Biochemist: The starting design is an antibody Fv against vertebrate methyltransferase-like protein 23.

Target: MYVWPCAVVLAQYLWFHRRSLPGKAVLEIGAGVSLPGIVAAKCGAEVILSDSSELPHCLEMCRQSLEMNNLPRVRVVGLTWGHVCPDLLALPPQDIILASDVFFEPEDFEDILTTVYFLMQKNPKVQLWSTYQC

Starting design: VH: EVQLVQSGAEVKKPGASVKVSCKASGYTFLLFLMHWVRQAPGQGLEWIGGISPLFGKTIYRRKFQGRVTMTADTSTSTVYMELSSLRSEDTAVYYCARSFYRAFDYWGQGTLVTVSS VL: DVQVTQSPSSLSASVGDRVTITCRSSQSLQKKPGTYLLSWYLHKPGKAPQLLIYEASNRASGVPDRFSGSGSGTDFTLTISSLQPEDFATYYCMQGLRLPYTFGQGTKVEIK

Structure prediction before any mutation:
């Protein structure tokens, strides 16, 4: 598990290591503006963007960011953090989970990490790449 | 097999501090928050606070703010709770507990802390 | 703070009886439709608490089928369908929706 100080720094790290990304399955949780996920997609990763299914304006922000970056085929999925839902069950195994700028409210920490735990059961080798203190 | 093993019983005088350890095994330590709950004699369960070992982020119940410090050592998979300025009312069994689905699914065996003059 | 109140505070029952314990929250514990963040624990003297029920109605791993949870919103129940000698204990509900997490005052179940 790896932690970066902010989404911009994580996006720079992805770009620097871009040659390892083609063919990698990447899920961004709490994507919002989605800078790390967009960079990963432009580098050839198979990206899924996600945010809370209870925050439709955040999901719309993901779709708008993808359109602005000419990535209309990248999937956007609503996920309820902390619970198993049909969309979570339907996800293919992931190689990298990007958790950029989502660790704010203490109650959300438990929910987000529970969702990550479940994704790790799907693929025990999945890596969590997160930001904290931005 | 998930296990939470706590340090042994402590006897302290009023005004002292106590530091209780909780060593975790059998699961991915960084993926779960660890909480502390106590039970004073003849009383119910009381949540004290919790820590994310991944970030070192802590949350304390207001009545303990300023007297409690929780830390995590990721190299030993151990969480610590230190309670200072002890009073006789702090006499209790202290439990660490792992959270999952917003519930406490695994608990340590408990640590009796006795505060007496 | 969210307050949770249990009823009764104590009860006596025989082996084989059906036992019902209630828990009322000062506000709804709904996280989302169909999901309520209330858990139930069993606590015996000298032992750690044991999780019985999470999210109001889901049995924890290894918990016998005689334990069931139900309820929604602010009102929840724990039911023991056929009380066994090992079920002598104090039972606690806990709300997990808002920090600080809070427990009910407990229900002591005594076996005749």
């Amino acid at each position: 598990m790896y932690v970066w100080p902010c989404a911009v720094v994580l996006a720079q790290y992805l770009w620097f290591h871009r040659r390892s990304l083609p063919g990698k399955a990447v899920l961004e949780i709490g994507a919002g503006v989605s800078l790390p996920g967009i960079v990963a997609a432009k580098c050839g990763a198979e990206v899924i963007l996600s945010d809370s299914s209870e925050l439709p304006h955040c999901l719309e922000m993901c779709r708008q960011s993808l359109e602005m970056n000419n990535l209309p085929r990248v999937r956007v999925v609503g996920l309820t953090w902390g619970h198993v839902c049909p969309d979570l069950l339907a996800l293919p195994p992931q190689d990298i989970i990007l958790a950029s700028d989502v660790f704010f409210e203490p109650e959300d920490f438990e929910d987000i990490l529970t969702t990550v735990y479940f994704l790790m059961q799907k693929n025990p080798k999945v890596q969590l790449w997160s930001t904290y203190q931005c | 097999e998930v296990q939470l093993v706590q340090s042994g019983a402590e006897v302290k005088k009023p005004g002292a501090s106590v530091k209780v350890s909780c060593k975790a095994s059998g699961y991915t330590f960084l993926l779960f928050l660890m909480h502390w709950v106590r039970q004073a004699p003849g009383q119910g369960l009381e949540w004290i606070g919790g820590i994310s070992p991944l970030f070192g982020k802590t949350i304390y119940r207001r009545k303990f703010q300023g007297r409690v410090t929780m830390t995590a050592d990721t190299s030993t998979s151990t969480v610590y709770m230190e309670l200072s300025s002890l009073r006789s009312e702090d006499t209790a069994v202290y439990y660490c507990a792992r959270s999952f689905y917003r519930a406490f699914d695994y608990w340590g065996q408990g640590t009796l802390v006795t505060v007496s003059s | 703070d969210v307050q949770v109140t249990q009823s009764p505070s104590s009860l006596s029952a025989s082996v084989g009886d059906r036992v019902t314990i209630t828990c009322r929250s000062s506000q709804s514990l709904q996280k989302k439709p169909g999901t309520y963040l209330l858990s139930w624990y069993l606590h015996k003297p000298g032992k750690a608490p044991q999780l019985l029920i999470y999210e109001a109605s889901n049995r924890a791993s290894g918990v016998p089928d005689r334990f069931s949870g139900s309820g929604s919103g602010t009102d929840f129940t724990l039911t023991i369908s056929s009380l066994q000698p090992e079920d002598f204990a104090t039972y606690y509900c806990m709300q997990g929706l808002r920090l600080p997490y809070t427990f009910g005052q407990g229900t002591k179940v005594e076996i005749k």

How does it sit?

Structural biologist: The structures and the changes in binding are all computed, not measured. Numbering runs sequentially along each chain. The heavy-chain loops cover a hydrophobic surface that includes target Phe103, Phe109 and Tyr117. Beside it, target Glu110 accepts hydrogen bonds from both chains, and target Asp111 forms salt bridges with heavy-chain Arg102 and light-chain Lys31. Each step is compared with the reference, the best design so far.

Biochemist: The first step combines heavy-chain Leu33Asn and Leu54Val with light-chain Lys32Ser. Leu33 lies against target Phe109 and Glu110, Leu54 grazes target Val3, Leu113 and Leu128, and Lys32 meets target Thr80 and His83. Does predicted affinity improve?

Structural biologist: Yes, predicted affinity improves, and this becomes the reference. Asn33 keeps only target Glu110, Val54 settles against target Met1, and Ser32 makes little contact. The valine may fit better, but no substitution is isolated.

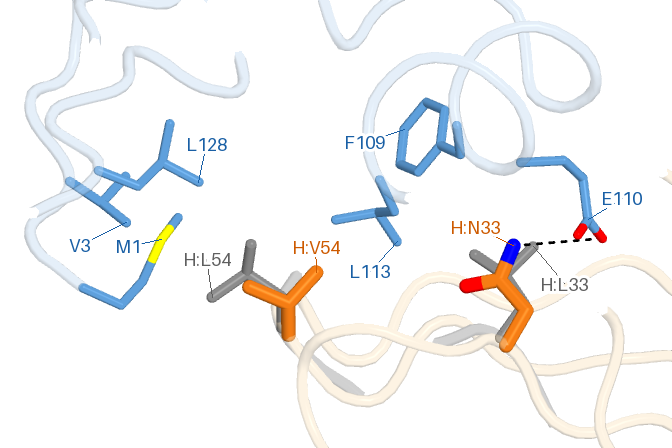
Heavy-chain Leu33Asn and Leu54Val, old side chains gray and new ones orange, with target Met1, Phe109 and Glu110 in blue. Dashes in these pictures mark polar contacts in a single prediction; the text counts only contacts that most of the models share.

Biochemist: Next come light-chain Ser32Arg and Leu99Tyr. Ser32 brushes target Glu54 and His83, while Leu99 rests on target Pro106 and Glu107. Is this version predicted to bind better?

Structural biologist: Yes, it is the better binder in the predictions, and both substitutions carry forward. Arg32 lies along target Glu54 and hydrogen-bonds to target His83, while Tyr99 keeps the leucine's contacts. Arginine's reach toward this polar patch plausibly contributes.

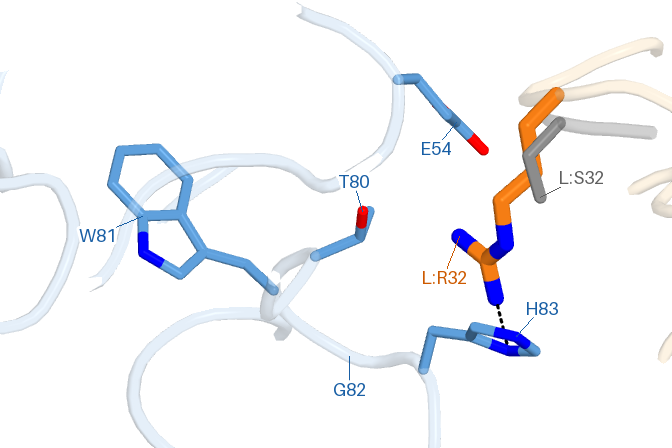
Light-chain Ser32Arg with target Glu54 and His83.

Biochemist: Rate heavy-chain Phe55Trp with light-chain Arg32Ser. Phe55 nestles among target Met1, Val3, Phe103, Phe109 and Tyr132, and Arg32 holds target His83. Helps, hurts or neutral?

Structural biologist: Neutral in the predictions, so the reference stays. Trp55 gives up target Met1 and Tyr132 but gains Leu113 and a hydrogen bond to Ser130. Ser32 loses the bond to target His83. A gain and a loss may cancel, or both may be small.

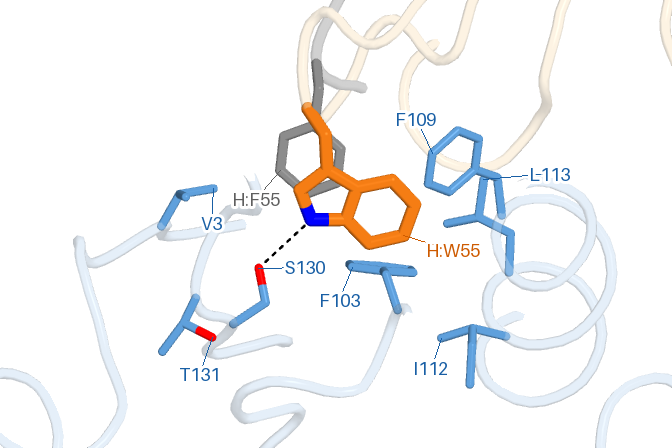
Heavy-chain Phe55Trp with target Phe103, Phe109, Leu113 and Ser130.

Biochemist: Take heavy-chain Phe32Trp, Phe55Met and Ser99His. Phe32 touches target Tyr117, Phe55 fills its hydrophobic pocket, and Ser99 hydrogen-bonds to target Glu110. Is weaker binding expected?

Structural biologist: Yes, much weaker binding is predicted. The variant cannot be placed reliably, so its contacts are unknown. Larger side chains at heavy-chain 32 and 99 might crowd the target helix.

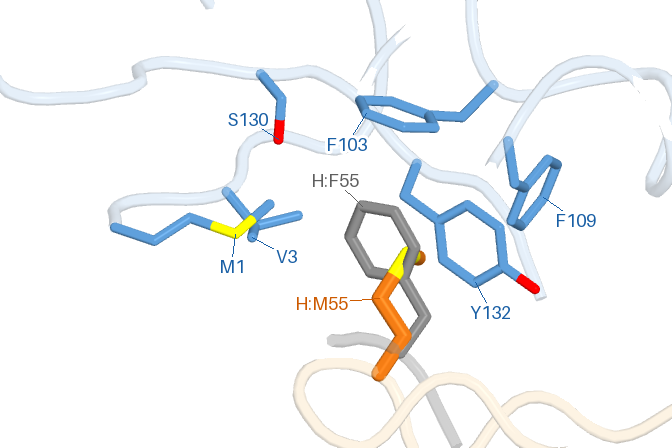
Heavy-chain Phe55Met, laid onto the reference pose, with target Phe103, Phe109 and Tyr132.

Biochemist: Estimate the effect of heavy-chain Leu31Arg and Tyr101Lys with light-chain Tyr99Phe. Leu31 contacts target Val116, Tyr117 and Met120, Tyr101 contacts target Val84 and Phe118, and Tyr99 covers target Pro106 and Glu107.

Structural biologist: They are predicted to impair binding severely, and no dependable pose emerges. I suspect the cost of putting charges against hydrophobic surfaces, where they shed water without finding a partner.

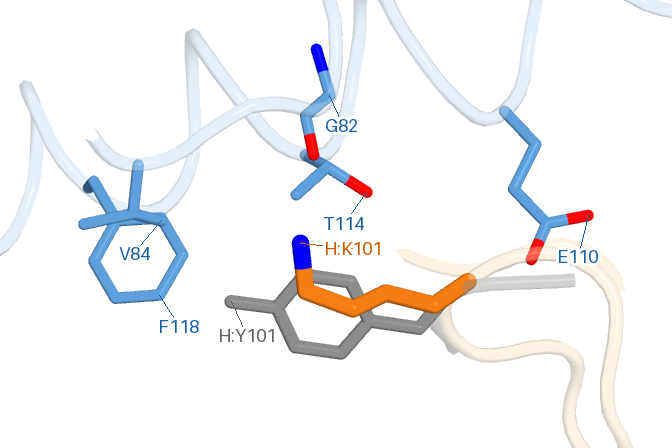
Heavy-chain Tyr101Lys, laid onto the reference pose, with target Val84 and Phe118.

Biochemist: Heavy-chain Leu31Arg now comes with light-chain Arg32Lys and Tyr99Leu. The old residues meet the target around Val116, His83 and Pro106, respectively. Is this variant predicted to be worse?

Structural biologist: Yes, far worse, with no trustworthy placement. Leu31Arg is shared with the previous step, which makes it a suspect without clearing the others.

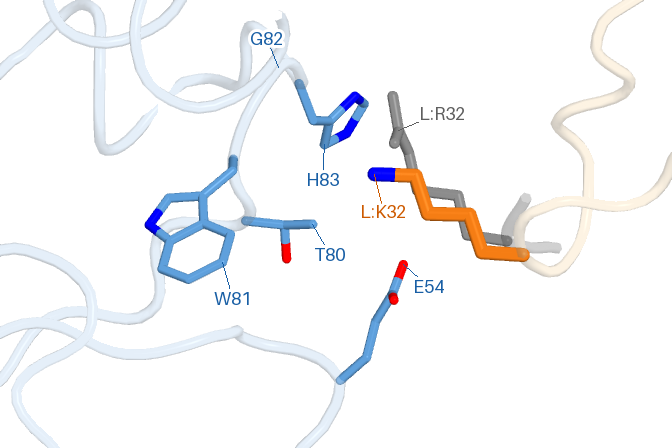
Light-chain Arg32Lys, laid onto the reference pose, with target Glu54 and His83.

Biochemist: Do light-chain Thr35Gln and Tyr99Phe improve predicted affinity? Thr35 has no lasting contact, and Tyr99 sits over target Pro106 and Glu107.

Structural biologist: No, predicted affinity drops. Gln35 skims target Gly82, and Phe99 keeps the tyrosine's contacts while adding target Glu110. Elsewhere hydrogen bonds are both gained and lost, so the contacts offer no clear explanation.

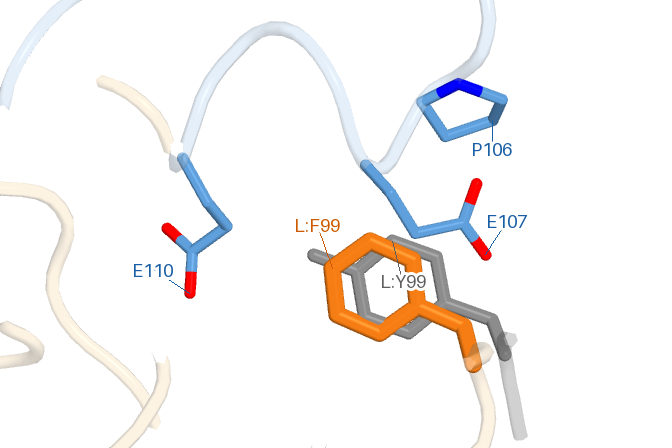
Light-chain Tyr99Phe with target Pro106, Glu107 and Glu110.

Biochemist: Consider heavy-chain Leu31Tyr and Ser99Arg. Leu31 lies on target Val116, Tyr117 and Met120, and Ser99 bonds to target Glu110. Is this expected to be a better binder?

Structural biologist: No, it is predicted to be a much poorer one. Arg99 forms salt bridges with target Glu110 and Asp111, but the pose shifts. Tyr31 now meets target Tyr117, Phe118 and Gln121, while heavy-chain Phe32 loses target Tyr117 and heavy-chain Phe55 loses target Phe103 and Tyr132. The added bulk seems to cost more in hydrophobic fit than the salt bridges repay.

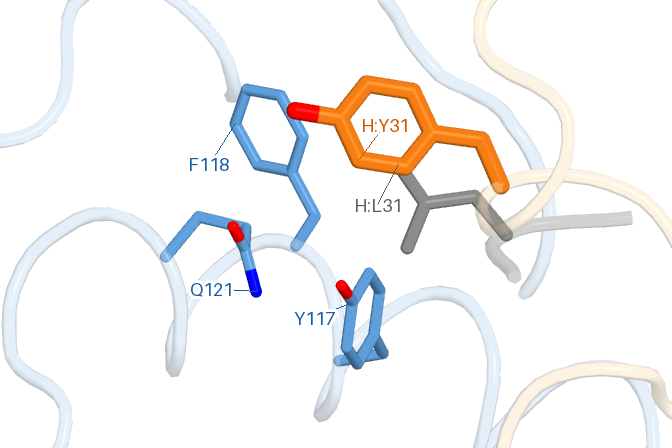
Heavy-chain Leu31Tyr, with the old binder laid onto the new pose, beside target Tyr117, Phe118 and Gln121.

Biochemist: Rate heavy-chain Tyr101Arg with light-chain Tyr99Leu. Tyr101 leans on target Val84 and Phe118, and Tyr99 on target Pro106 and Glu107.

Structural biologist: The pair hurts predicted binding badly and leaves the pose uncertain. Light-chain Leu99 is compatible with a defined pose in earlier designs, so the likelier cause is a positive charge at heavy-chain 101.

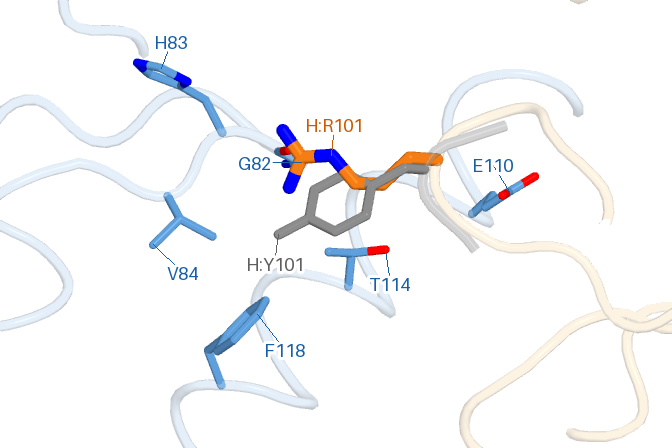
Heavy-chain Tyr101Arg, laid onto the reference pose, with target Val84 and Phe118.

Biochemist: Is weaker binding expected from heavy-chain Phe55Glu with light-chain Leu97Tyr? Phe55 sits among the target's aromatic rings, and Leu97 only grazes target Glu107.

Structural biologist: Yes, far weaker binding is predicted, and no convincing complex emerges. Burying a carboxylate among those rings is probably costly, though the tyrosine may contribute.

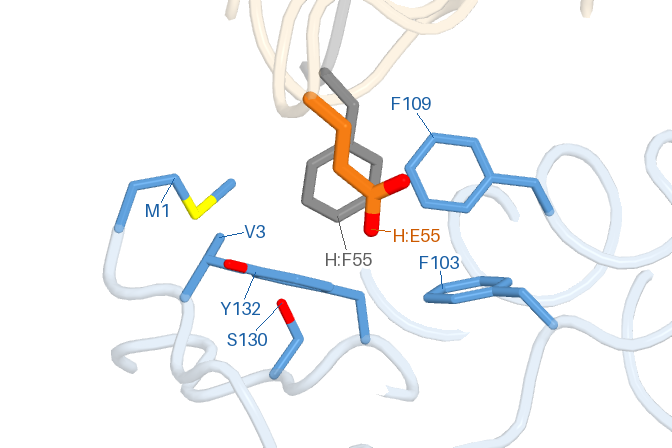
Heavy-chain Phe55Glu with target Val3, Phe103, Phe109 and Tyr132.

Biochemist: Estimate the effect of heavy-chain Phe55Pro and Phe100Tyr. Phe55 occupies that same pocket, and Phe100 presses against target Thr114, Tyr117 and Phe118.

Structural biologist: They are expected to impair binding greatly. Without a reliable pose, I can only infer that proline underfills the pocket or bends the loop, or that the added hydroxyl fits poorly.

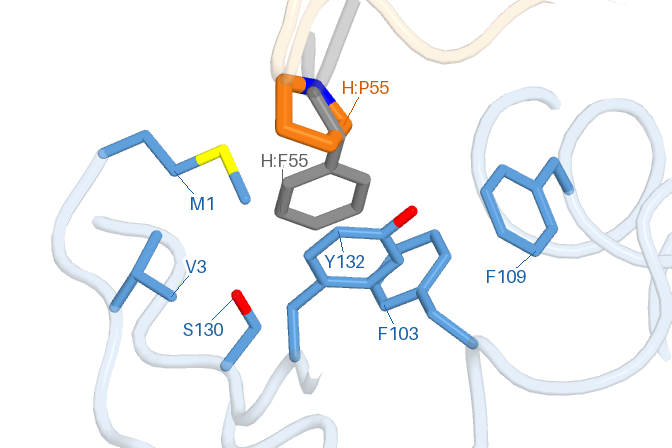
Heavy-chain Phe55Pro, laid onto the reference pose, with target Phe103, Phe109 and Tyr132.

Biochemist: Now heavy-chain Leu30Asp, Leu31Phe and Tyr101Leu. Leu30 brushes target Leu113, Leu31 covers target Val116, Tyr117 and Met120, and Tyr101 meets target Val84 and Phe118. Is predicted binding worse?

Structural biologist: Yes, it is worse. Asp30 finds no stable partner, Phe31 loses target Tyr117, and Leu101 makes only glancing contacts, none with target Phe118. Staying hydrophobic at 31 and 101 may preserve a pose without matching the original fit.

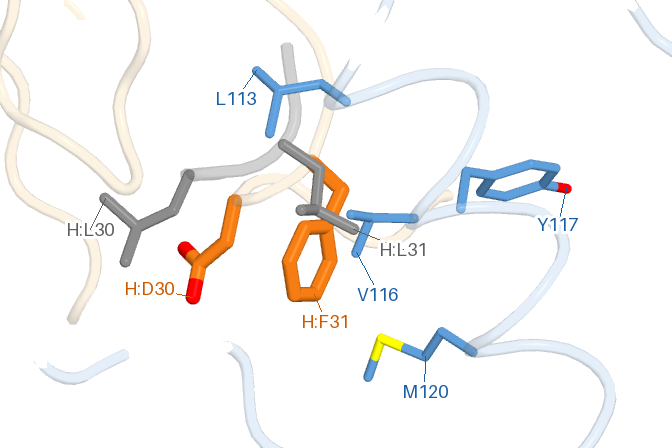
Heavy-chain Leu31Phe and Leu30Asp with target Leu113, Val116, Tyr117 and Met120.

Biochemist: Do heavy-chain Phe32Met and Lys57Ile with light-chain Arg32Gln improve predicted affinity? Phe32 touches target Tyr117, Lys57 target Phe109, and Arg32 target Glu54 and His83.

Structural biologist: No, predicted affinity drops sharply. Met32 and Ile57 keep those partners, with Ile57 adding target Tyr132, while Gln32 trades its partners for target Thr80. Losing the arginine may matter, but the contacts hardly explain so large a drop, given the neutral step containing light-chain Arg32Ser.

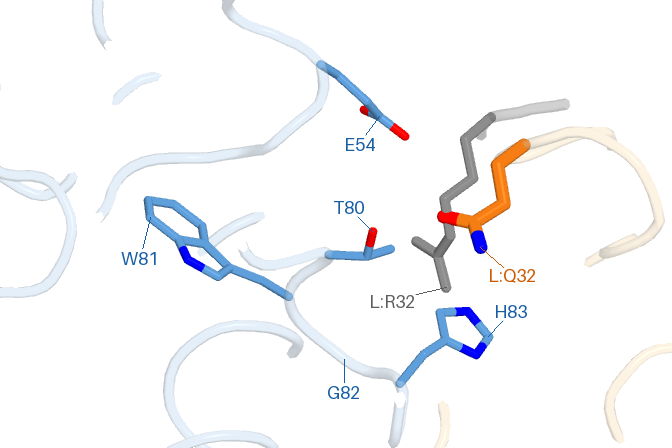
Light-chain Arg32Gln with target Glu54, Thr80 and His83.

Biochemist: Take heavy-chain Leu31Val and Arg102Asn with light-chain Arg32Asn. Leu31 rests on the target helix, Arg102 engages target Glu107, Glu110 and Asp111, and Arg32 bonds to target His83. Is this a better binder in the predictions?

Structural biologist: No, a far poorer one, with no settled pose. All three side chains are shorter and may fall short of their partners, and two positive charges disappear beside acidic target residues.

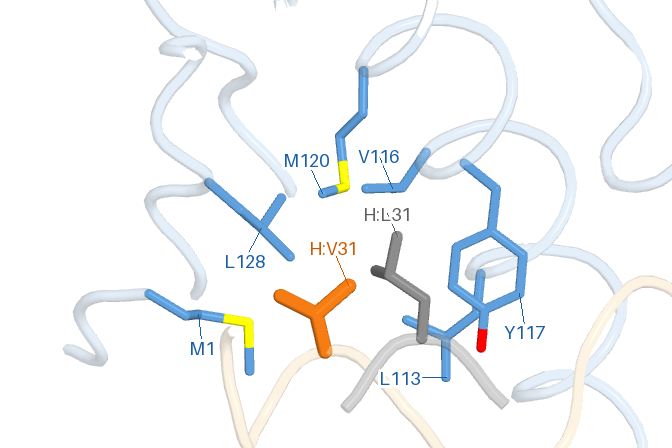
Heavy-chain Leu31Val with target Val116, Tyr117 and Met120.

Biochemist: Rate heavy-chain Asn33Leu and Arg102His. Asn33 now only skims target Phe109, Glu110 and Leu113, while Arg102 bonds to the backbone of target Glu107 and pairs with target Asp111.

Structural biologist: The pair helps predicted binding and becomes the reference. Leu33, the starting residue, again lies against target Phe109 and Glu110. His102 gives up target Glu107 but rests against Glu110 and hydrogen-bonds to Asp111. Closer packing may outweigh the lost salt bridge, though the substitutions cannot be credited separately.

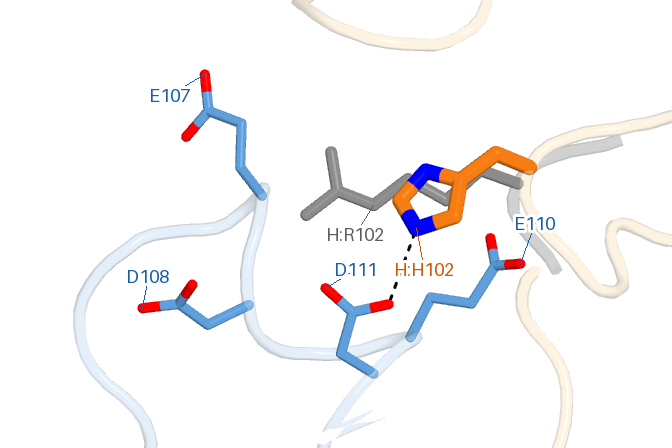
Heavy-chain Arg102His with target Glu107, Glu110 and Asp111.

Biochemist: Which design is best overall?

Structural biologist: That one, which is predicted to bind far better than the start and has a confidently modelled interface. It carries heavy-chain Leu54Val and Arg102His with light-chain Lys32Arg and Leu99Tyr.

Final design: VH: EVQLVQSGAEVKKPGASVKVSCKASGYTFLLFLMHWVRQAPGQGLEWIGGISPVFGKTIYRRKFQGRVTMTADTSTSTVYMELSSLRSEDTAVYYCARSFYHAFDYWGQGTLVTVSS VL: DVQVTQSPSSLSASVGDRVTITCRSSQSLQKRPGTYLLSWYLHKPGKAPQLLIYEASNRASGVPDRFSGSGSGTDFTLTISSLQPEDFATYYCMQGLRYPYTFGQGTKVEIK

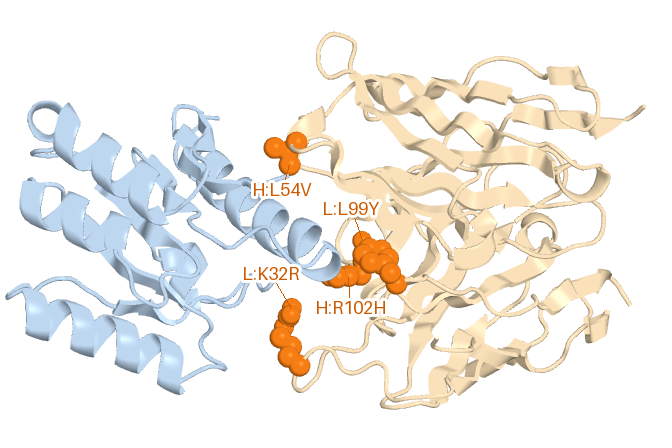
The final complex, target pale blue and binder pale orange, with side chains that differ from the start as orange spheres.

Biochemist: What does this target want from a binder?

Structural biologist: Substitutions come in groups here, so preferences at single positions are inferences. The predictions favor a well-fitted hydrophobic core on the heavy chain: an aromatic at 55 against target Phe103 and Phe109, flanked by the binder's Leu33 and Val54; leucine at 31 against target Val116 and Met120; and aromatics at 32, 100 and 101 along target Tyr117 and Phe118.

Around that core they favor polar partners: a small heavy-chain Ser99 for target Glu110, heavy-chain His102 and light-chain Lys31 for target Asp111, and light-chain Arg32 and Tyr99 by target His83 and Glu107, respectively. They disfavor variants with charge at heavy-chain 31, 55 or 101, proline at 55, or bulk at heavy-chain 99, even when that bulk brings new salt bridges.